Engineer: The target is a four helix bundle protein from the Bacteroidota/Chlorobiota group.

Target sequence: MKKNDLLERTFKFGVDCIKFLRNLPNYPEYKVIRFQICKSATSLEANYEESQAGSSLKDFRNKIRISLRETRETNYWLRIIKSLSDFESSELDTLLQESFELKNIFGSILNNTKDKDNNIN

Starting minibinder: LEGWTAKQLSDLAKAYWRAIQRTHGKIKALKHDDGYAGTVARLKAKKRALMAFFLALNVLTNKRAREEQ

Computed backbone of the complex, before any changes:
């Protein structure tokens, strides 16, 4: 089990999204989707990197929360592309699976960092 | 960690988070005291190692959960 796999994984995912977007047809509906994914996929990676640089545990959780939100948005737009596409694309299916896995990993981190001492039960 | 369920891996991750919190608290208590600079450096290294393993456990938990479905 190795070390900083998630950092490299989120960076690769962001780059792979951008490369995939270059291959989409130039139909008007894809212009908006390209812009939205370009923003959300780079933001999820950037916020994850920021979580690794901070010294505050509260800031760590906050940055993971943002990365999760951006990952959900990226997954949403990729699902929109899938629904609009007339073509099969193994590249798109790979990105959909990776976005789903990253969403679950960020969710697991948030679940496993909950501070029960801060909650009255 | 082979043979551990996703639930067991998640519970282990929570234990590592608690260790991170304890280590972080020790750093905060000592970081402004020049007499403890060496200790703070070692605690920071410990915290980094704990964080790396915690993150890896969360990745493994997801992989195991998918395999269990």
């Amino acid at each position: 089990m190795k070390k900083n796999d998630l950092l490299e994984r989120t960076f690769k995912f962001g780059v792979d999204c951008i490369k995939f977007l270059r291959n989409l047809p130039n139909y008007p509906e894809y212009k908006v989707i390209r812009f939205q994914i370009c923003k959300s996929a780079t933001s999820l990676e950037a916020n994850y990197e920021e979580s690794q640089a901070g010294s505050s545990l509260k800031d760590f959780r906050n940055k993971i929360r943002i990365s999760l939100r951006e990952t959900r948005e990226t997954n949403y737009w990729l699902r929109i592309i899938k629904s609009l596409s007339d073509f099969e694309s193994s590249e798109l299916d790979t990105l959909l699976q990776e976005s789903f896995e990253l969403k679950n990993i960020f969710g697991s981190i948030l679940n496993n960092t909950k501070d029960k001492d801060n909650n009255i039960n | 960690l082979e043979g551990w369920t996703a639930k067991q891996l998640s519970d282990l991750a929570k234990a590592y988070w608690r260790a991170i919190q304890r280590t972080h608290g020790k750093i905060k208590a000592l970081k402004h005291d020049d007499g403890y600079a060496g200790t703070v450096a070692r605690l920071k290294a410990k915290k980094r190692a704990l964080m790396a393993f915690f993150l890896a456990l969360n990745v493994l938990t997801n992989k195991r959960a998918r395999e269990e479905q």

How does the binder sit?

Analyst: The structures are model-generated, and all binding effects are predicted from them rather than measured. On the binder's first helix, Ser10, Ala13 and Lys14 gather around target Asn112, while Trp17, Ile20, Gln21 and His24 meet target Leu57. On its second helix, Phe54, Leu55 and Asn58 lie against target Ile109, and Arg66 forms a salt bridge with target Glu101.

Engineer: Take that as the parent sequence, replaced whenever a candidate improves on it. Would Phe54Tyr help or hurt the interaction?

Analyst: It is predicted to hurt badly. Binder Phe54 rests against target Ile109, Asn112 and Thr113, but with tyrosine there is no reliable bound arrangement. The added hydroxyl may lack room or a hydrogen-bond partner.

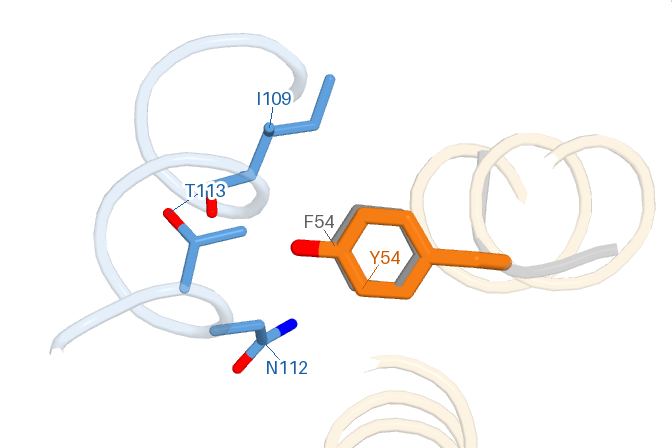
Phe54Tyr is overlaid on the parent pose, with the old side chain gray, the new one orange, and target Ile109, Asn112 and Thr113 blue. These views use one predicted model apiece and draw its polar contacts as dashes; only those that persist from model to model count as bonds in the text.

Engineer: What is the expected binding outcome of Phe53Leu?

Analyst: Likely comparable to the parent sequence, which stays. Binder Phe53 touches target Met1, whereas leucine has no lasting target contact, so that interaction seems dispensable.

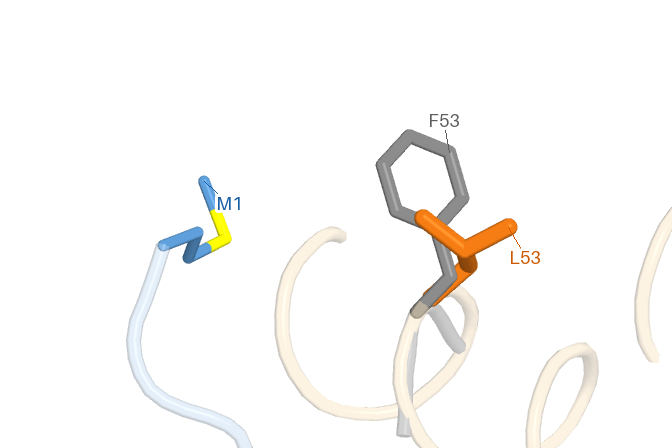
Phe53Leu is shown with target Met1.

Engineer: Is Trp17Ser something I'd regret ordering?

Analyst: Probably; predicted binding gets far worse. The binder's tryptophan spans target Leu57, Phe60 and Thr113, and the serine candidate cannot be placed with confidence. A small polar side chain presumably cannot cover this largely hydrophobic patch.

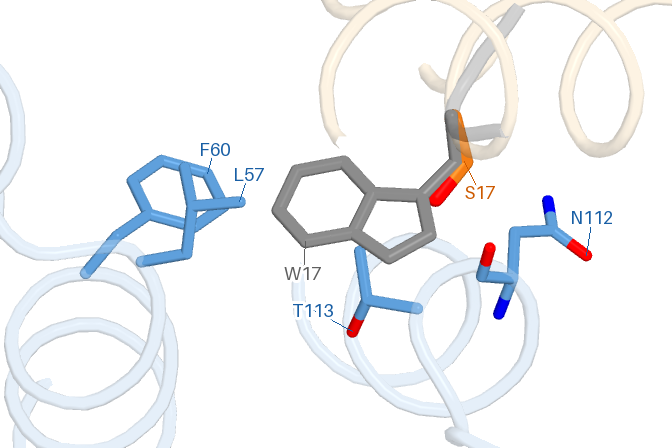
Trp17Ser is overlaid on the parent pose beside target Leu57, Phe60, Asn112 and Thr113.

Engineer: Would Leu55Asp help or hurt?

Analyst: Hurt, and severely, according to the prediction. Binder Leu55 leans on target Ile109, while aspartate leaves the binder's placement uncertain. Stripping water from a charged group beside a hydrophobic residue is costly, which may account for it.

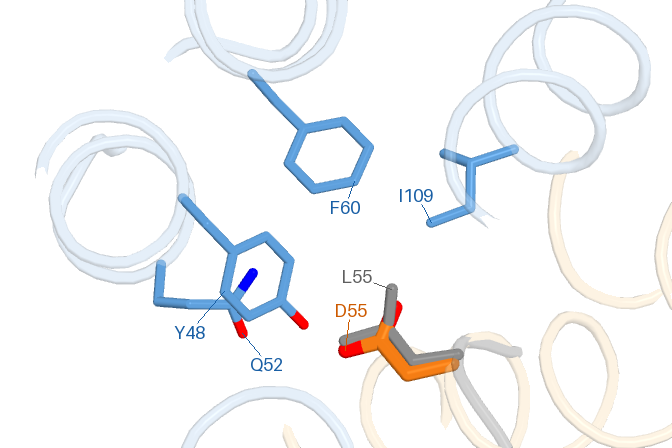
Leu55Asp is overlaid on the parent pose beside target Tyr48, Gln52, Phe60 and Ile109.

Engineer: What should I expect from Ala13His?

Analyst: Binding is likely to be greatly impaired. Binder Ala13 sits against target Asn112, and no dependable complex emerges with histidine. A space that suits a methyl group may be too tight for a ring.

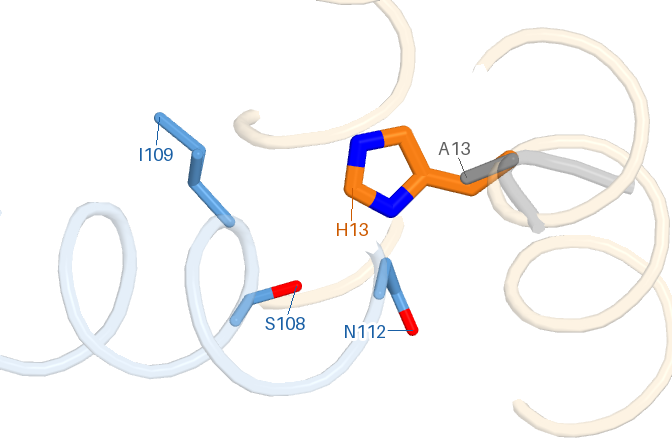
Ala13His is overlaid on the parent pose beside target Ser108, Ile109 and Asn112.

Engineer: Would I regret ordering Leu55Ser?

Analyst: Probably; binding is expected to be much worse. Where the binder's leucine meets target Ile109, serine gives no trustworthy arrangement to inspect. Serine is uncharged, so the problem it shares with aspartate may be the loss of nonpolar surface.

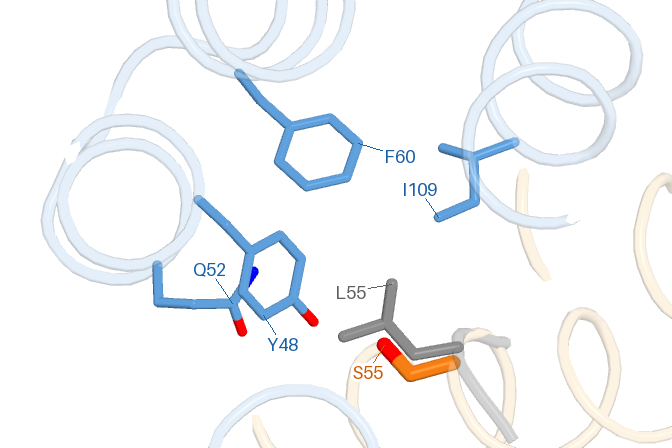
Leu55Ser is overlaid on the parent pose near target Tyr48, Gln52, Phe60 and Ile109.

Engineer: Does Leu60Arg help or hurt the interaction?

Analyst: It is predicted to hurt. Binder Leu60, on the second helix, lies against target Met1, which arginine only grazes. Leucine is plausibly the better partner for methionine's nonpolar side chain. The starting design remains the parent sequence.

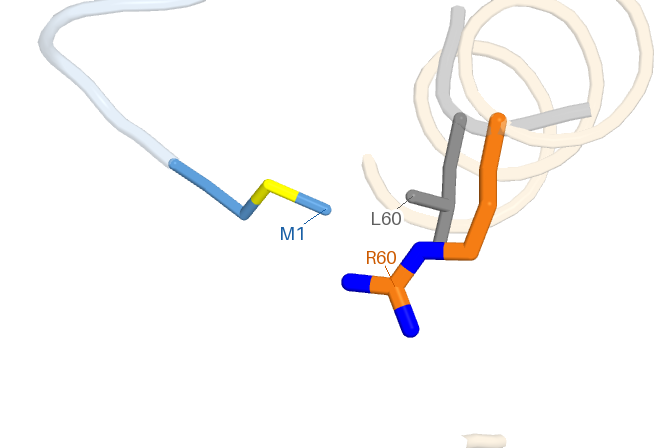
Leu60Arg is shown with target Met1.

Engineer: How is Leu55Val expected to compare with the parent sequence?

Analyst: Likely much improved, and the change is carried forward. Binder Val55 contacts target Leu6 where leucine meets target Ile109, and binder Phe53 loses its contact with target Met1. Valine keeps the position hydrophobic in a shorter, branched shape that may fit better here, though the contacts alone don't explain so large a gain.

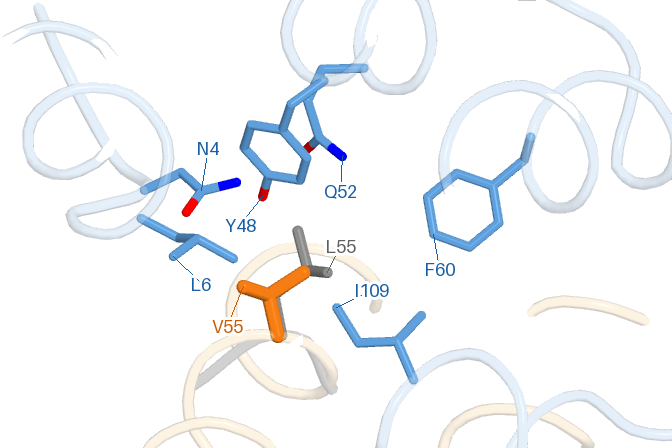
Leu55Val is shown among target Asn4, Leu6, Tyr48, Gln52, Phe60 and Ile109.

Engineer: With Val55 in place, is Phe53Thr a change I'd regret?

Analyst: No, it improves predicted binding and joins the parent sequence. In this background, neither phenylalanine nor threonine at binder position 53 holds a contact with the target, so the contacts leave the improvement unexplained.

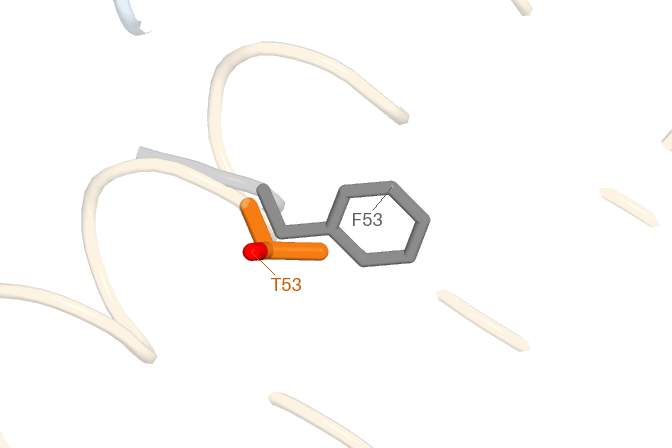
Phe53Thr is shown with no target residue close enough to draw.

Engineer: Would Lys28Glu help or hurt?

Analyst: Neither, really, in the prediction, so Lys28 stays. This position on the binder's first helix makes no persistent target contact with either charge, which may be why the reversal is tolerated. Binder Ala13 loses its contact with target Asn112 at no evident cost.

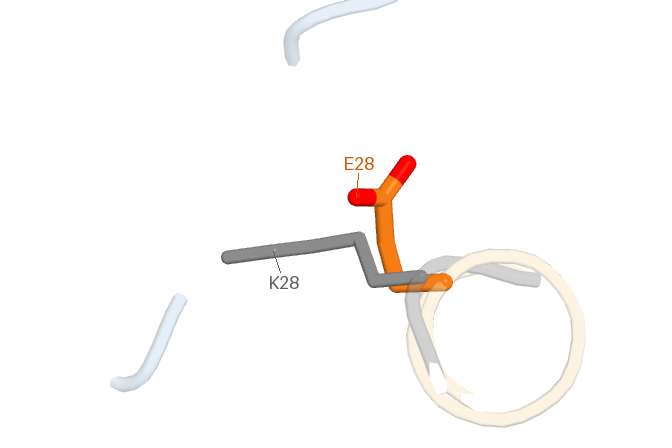
Lys28Glu is shown with no target residue within drawing range.

Engineer: Give me the expected outcome of Asn58Thr.

Analyst: Likely far weaker binding than the parent sequence. Binder Asn58 rests against target Ser108 and Ile109, and hydrogen-bonds to Ser108, Asn112 and the backbone of Ile109. Threonine keeps the packing and the Asn112 bond but loses the other bonds, perhaps because a short hydroxyl side chain cannot bridge partners as an amide does. Elsewhere, binder Ala13 leaves target Asn112. Binder Asn62 gains a contact with target Asn104 and a hydrogen bond to target Ser108, which apparently fail to compensate.

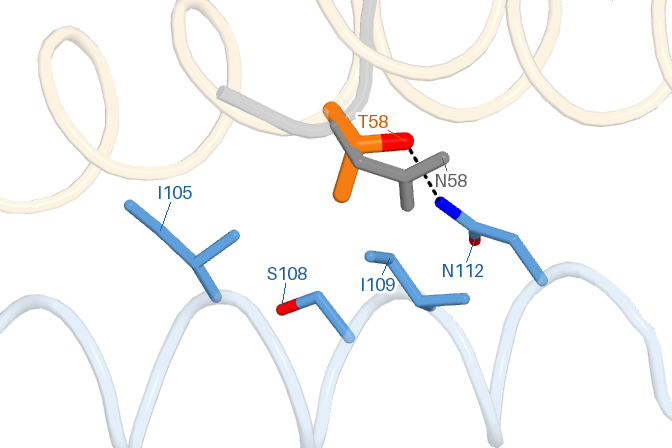
Asn58Thr is shown with target Ile105, Ser108, Ile109 and Asn112.

Engineer: Would I be sorry to order Phe54Ile?

Analyst: Probably; modelled binding drops steeply. Isoleucine loses the ring's contact with target Ile109 and only brushes target Asn112 and Thr113. Binder Asn58 also loses its bond to the target backbone, and binder Gln21 parts from target Leu57, although binder Trp17 gains a hydrogen bond to the backbone of target Thr113. Together with the tyrosine result, this suggests the site needs a flat ring with no polar tip.

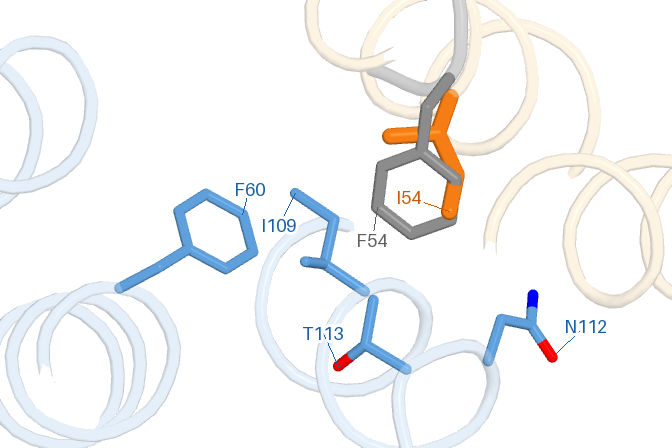
Phe54Ile is shown with target Phe60, Ile109, Asn112 and Thr113.

Engineer: Does Ser10Lys help or hurt?

Analyst: It is expected to hurt a great deal. Binder Ser10 hydrogen-bonds to target Asn112, while lysine merely lies against it. Binder Ala13 also loses Asn112, and binder Asn62 picks up target Asn104. Serine's short reach probably puts a polar group where the long lysine cannot.

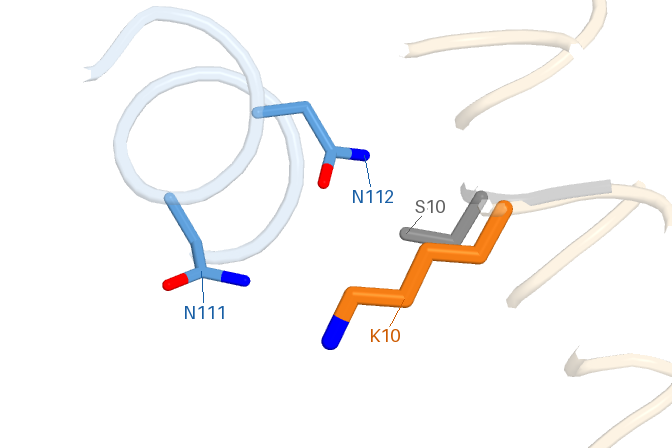
Ser10Lys is shown with target Asn111 and Asn112.

Engineer: What is the binding forecast for Asn62Val?

Analyst: Likely improved, so this candidate becomes the parent sequence. Asn62, on the binder's second helix, touches target Ile105. Valine keeps that contact and adds target Asn104. Its nonpolar branches may fit against the isoleucine better than an amide does.

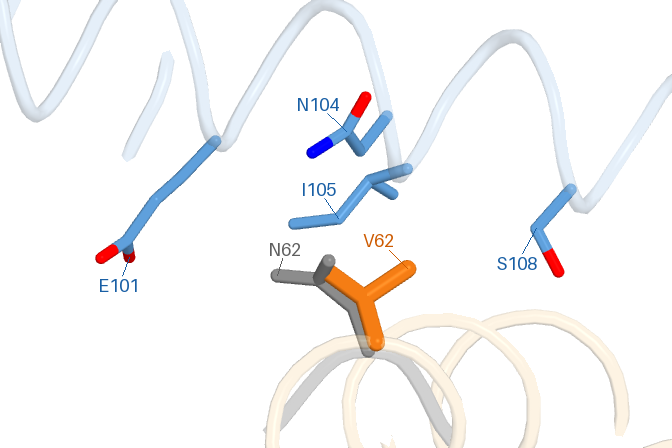
Asn62Val is shown with target Glu101, Asn104, Ile105 and Ser108.

Engineer: Would I regret Val55Leu, which restores the starting residue?

Analyst: Not really; predicted binding is about the same, and Val55 stays. Leucine trades valine's contact with target Leu6 for one with target Ile109. Valine's earlier advantage doesn't show now that the binder carries Thr53 and Val62, so it may depend on the surrounding sequence. The contacts don't reveal why.

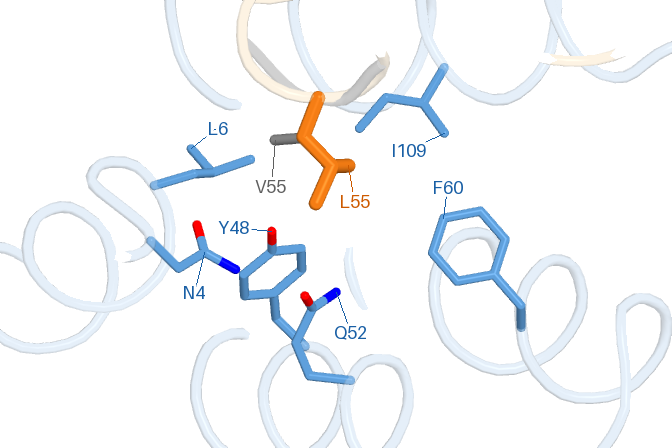
Val55Leu is shown among target Asn4, Leu6, Tyr48, Gln52, Phe60 and Ile109.

Engineer: Would Gln21Phe help or hurt?

Analyst: Neither, by the prediction, so the parent sequence stands. Binder Gln21 touches target Leu57 and, in this background, hydrogen-bonds to target Asp115. Phenylalanine keeps Leu57, gives up the bond and reaches target Ile120. The new hydrophobic contact may roughly offset the lost polar one.

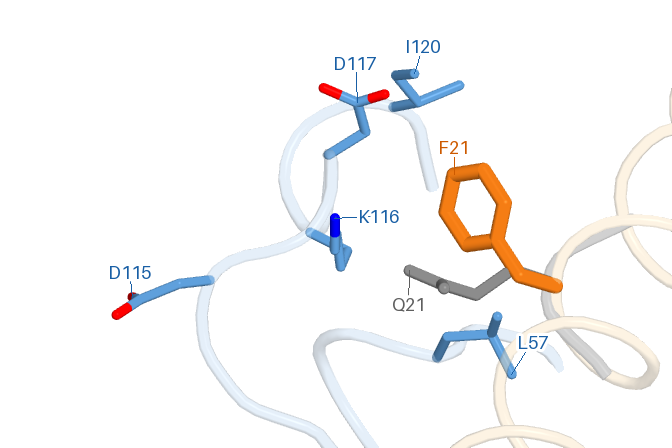
Gln21Phe is shown with target Leu57, Asp115, Lys116, Asp117 and Ile120.

Engineer: What outcome is expected for Asn58Gln?

Analyst: Binding is likely to be heavily impaired. Glutamine retains the hydrogen bonds to target Ser108 and Asn112 and lies against both, as well as Ile109, but misses the bond to the Ile109 backbone. Binder Ala13 and Ile20 also lose target Asn112 and Leu57, respectively. Threonine lacks the same backbone bond, which suggests that both the amide and its exact reach matter.

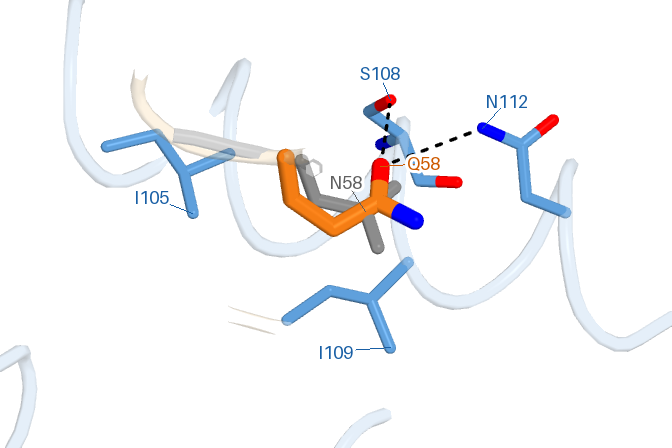
Asn58Gln is shown with target Ile105, Ser108, Ile109 and Asn112.

Engineer: Which candidate ranks best overall?

Analyst: The one carrying Phe53Thr, Leu55Val and Asn62Val. It is predicted to bind far better than the starting design, and its interface is modelled with confidence.

Its sequence: LEGWTAKQLSDLAKAYWRAIQRTHGKIKALKHDDGYAGTVARLKAKKRALMATFVALNVLTVKRAREEQ

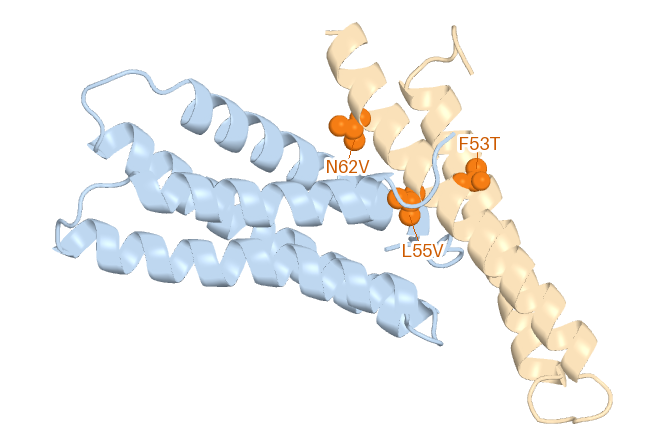
The final complex is shown with the target pale blue, the binder pale orange, and side chains that differ from the start as orange spheres.

Engineer: So what does this target want from a binder?

Analyst: The predictions favor aromatic packing beside precisely placed hydrogen bonds. Binder Trp17 and Phe54 together cover target Leu57, Phe60, Ile109 and Thr113. Binder Ser10 and Asn58 both bond to target Asn112, and Asn58 also reaches target Ser108 and the Ile109 backbone.

Around that core, they favor a small residue at binder position 13, valine or leucine at 55, leucine at 60 and valine at 62. Threonine is preferred at 53 for no visible reason, while 21 and 28 tolerate the changes tried. The salt bridge from binder Arg66 to target Glu101 persists, but no candidate tests its worth.

The predictions argue against bulk at binder positions 10 and 13, shrinking Trp17, polar side chains at 55 and arginine at 60. They also favor leaving Phe54 and Asn58 alone, since even their close relatives, tyrosine and glutamine, carry a large expected cost in binding.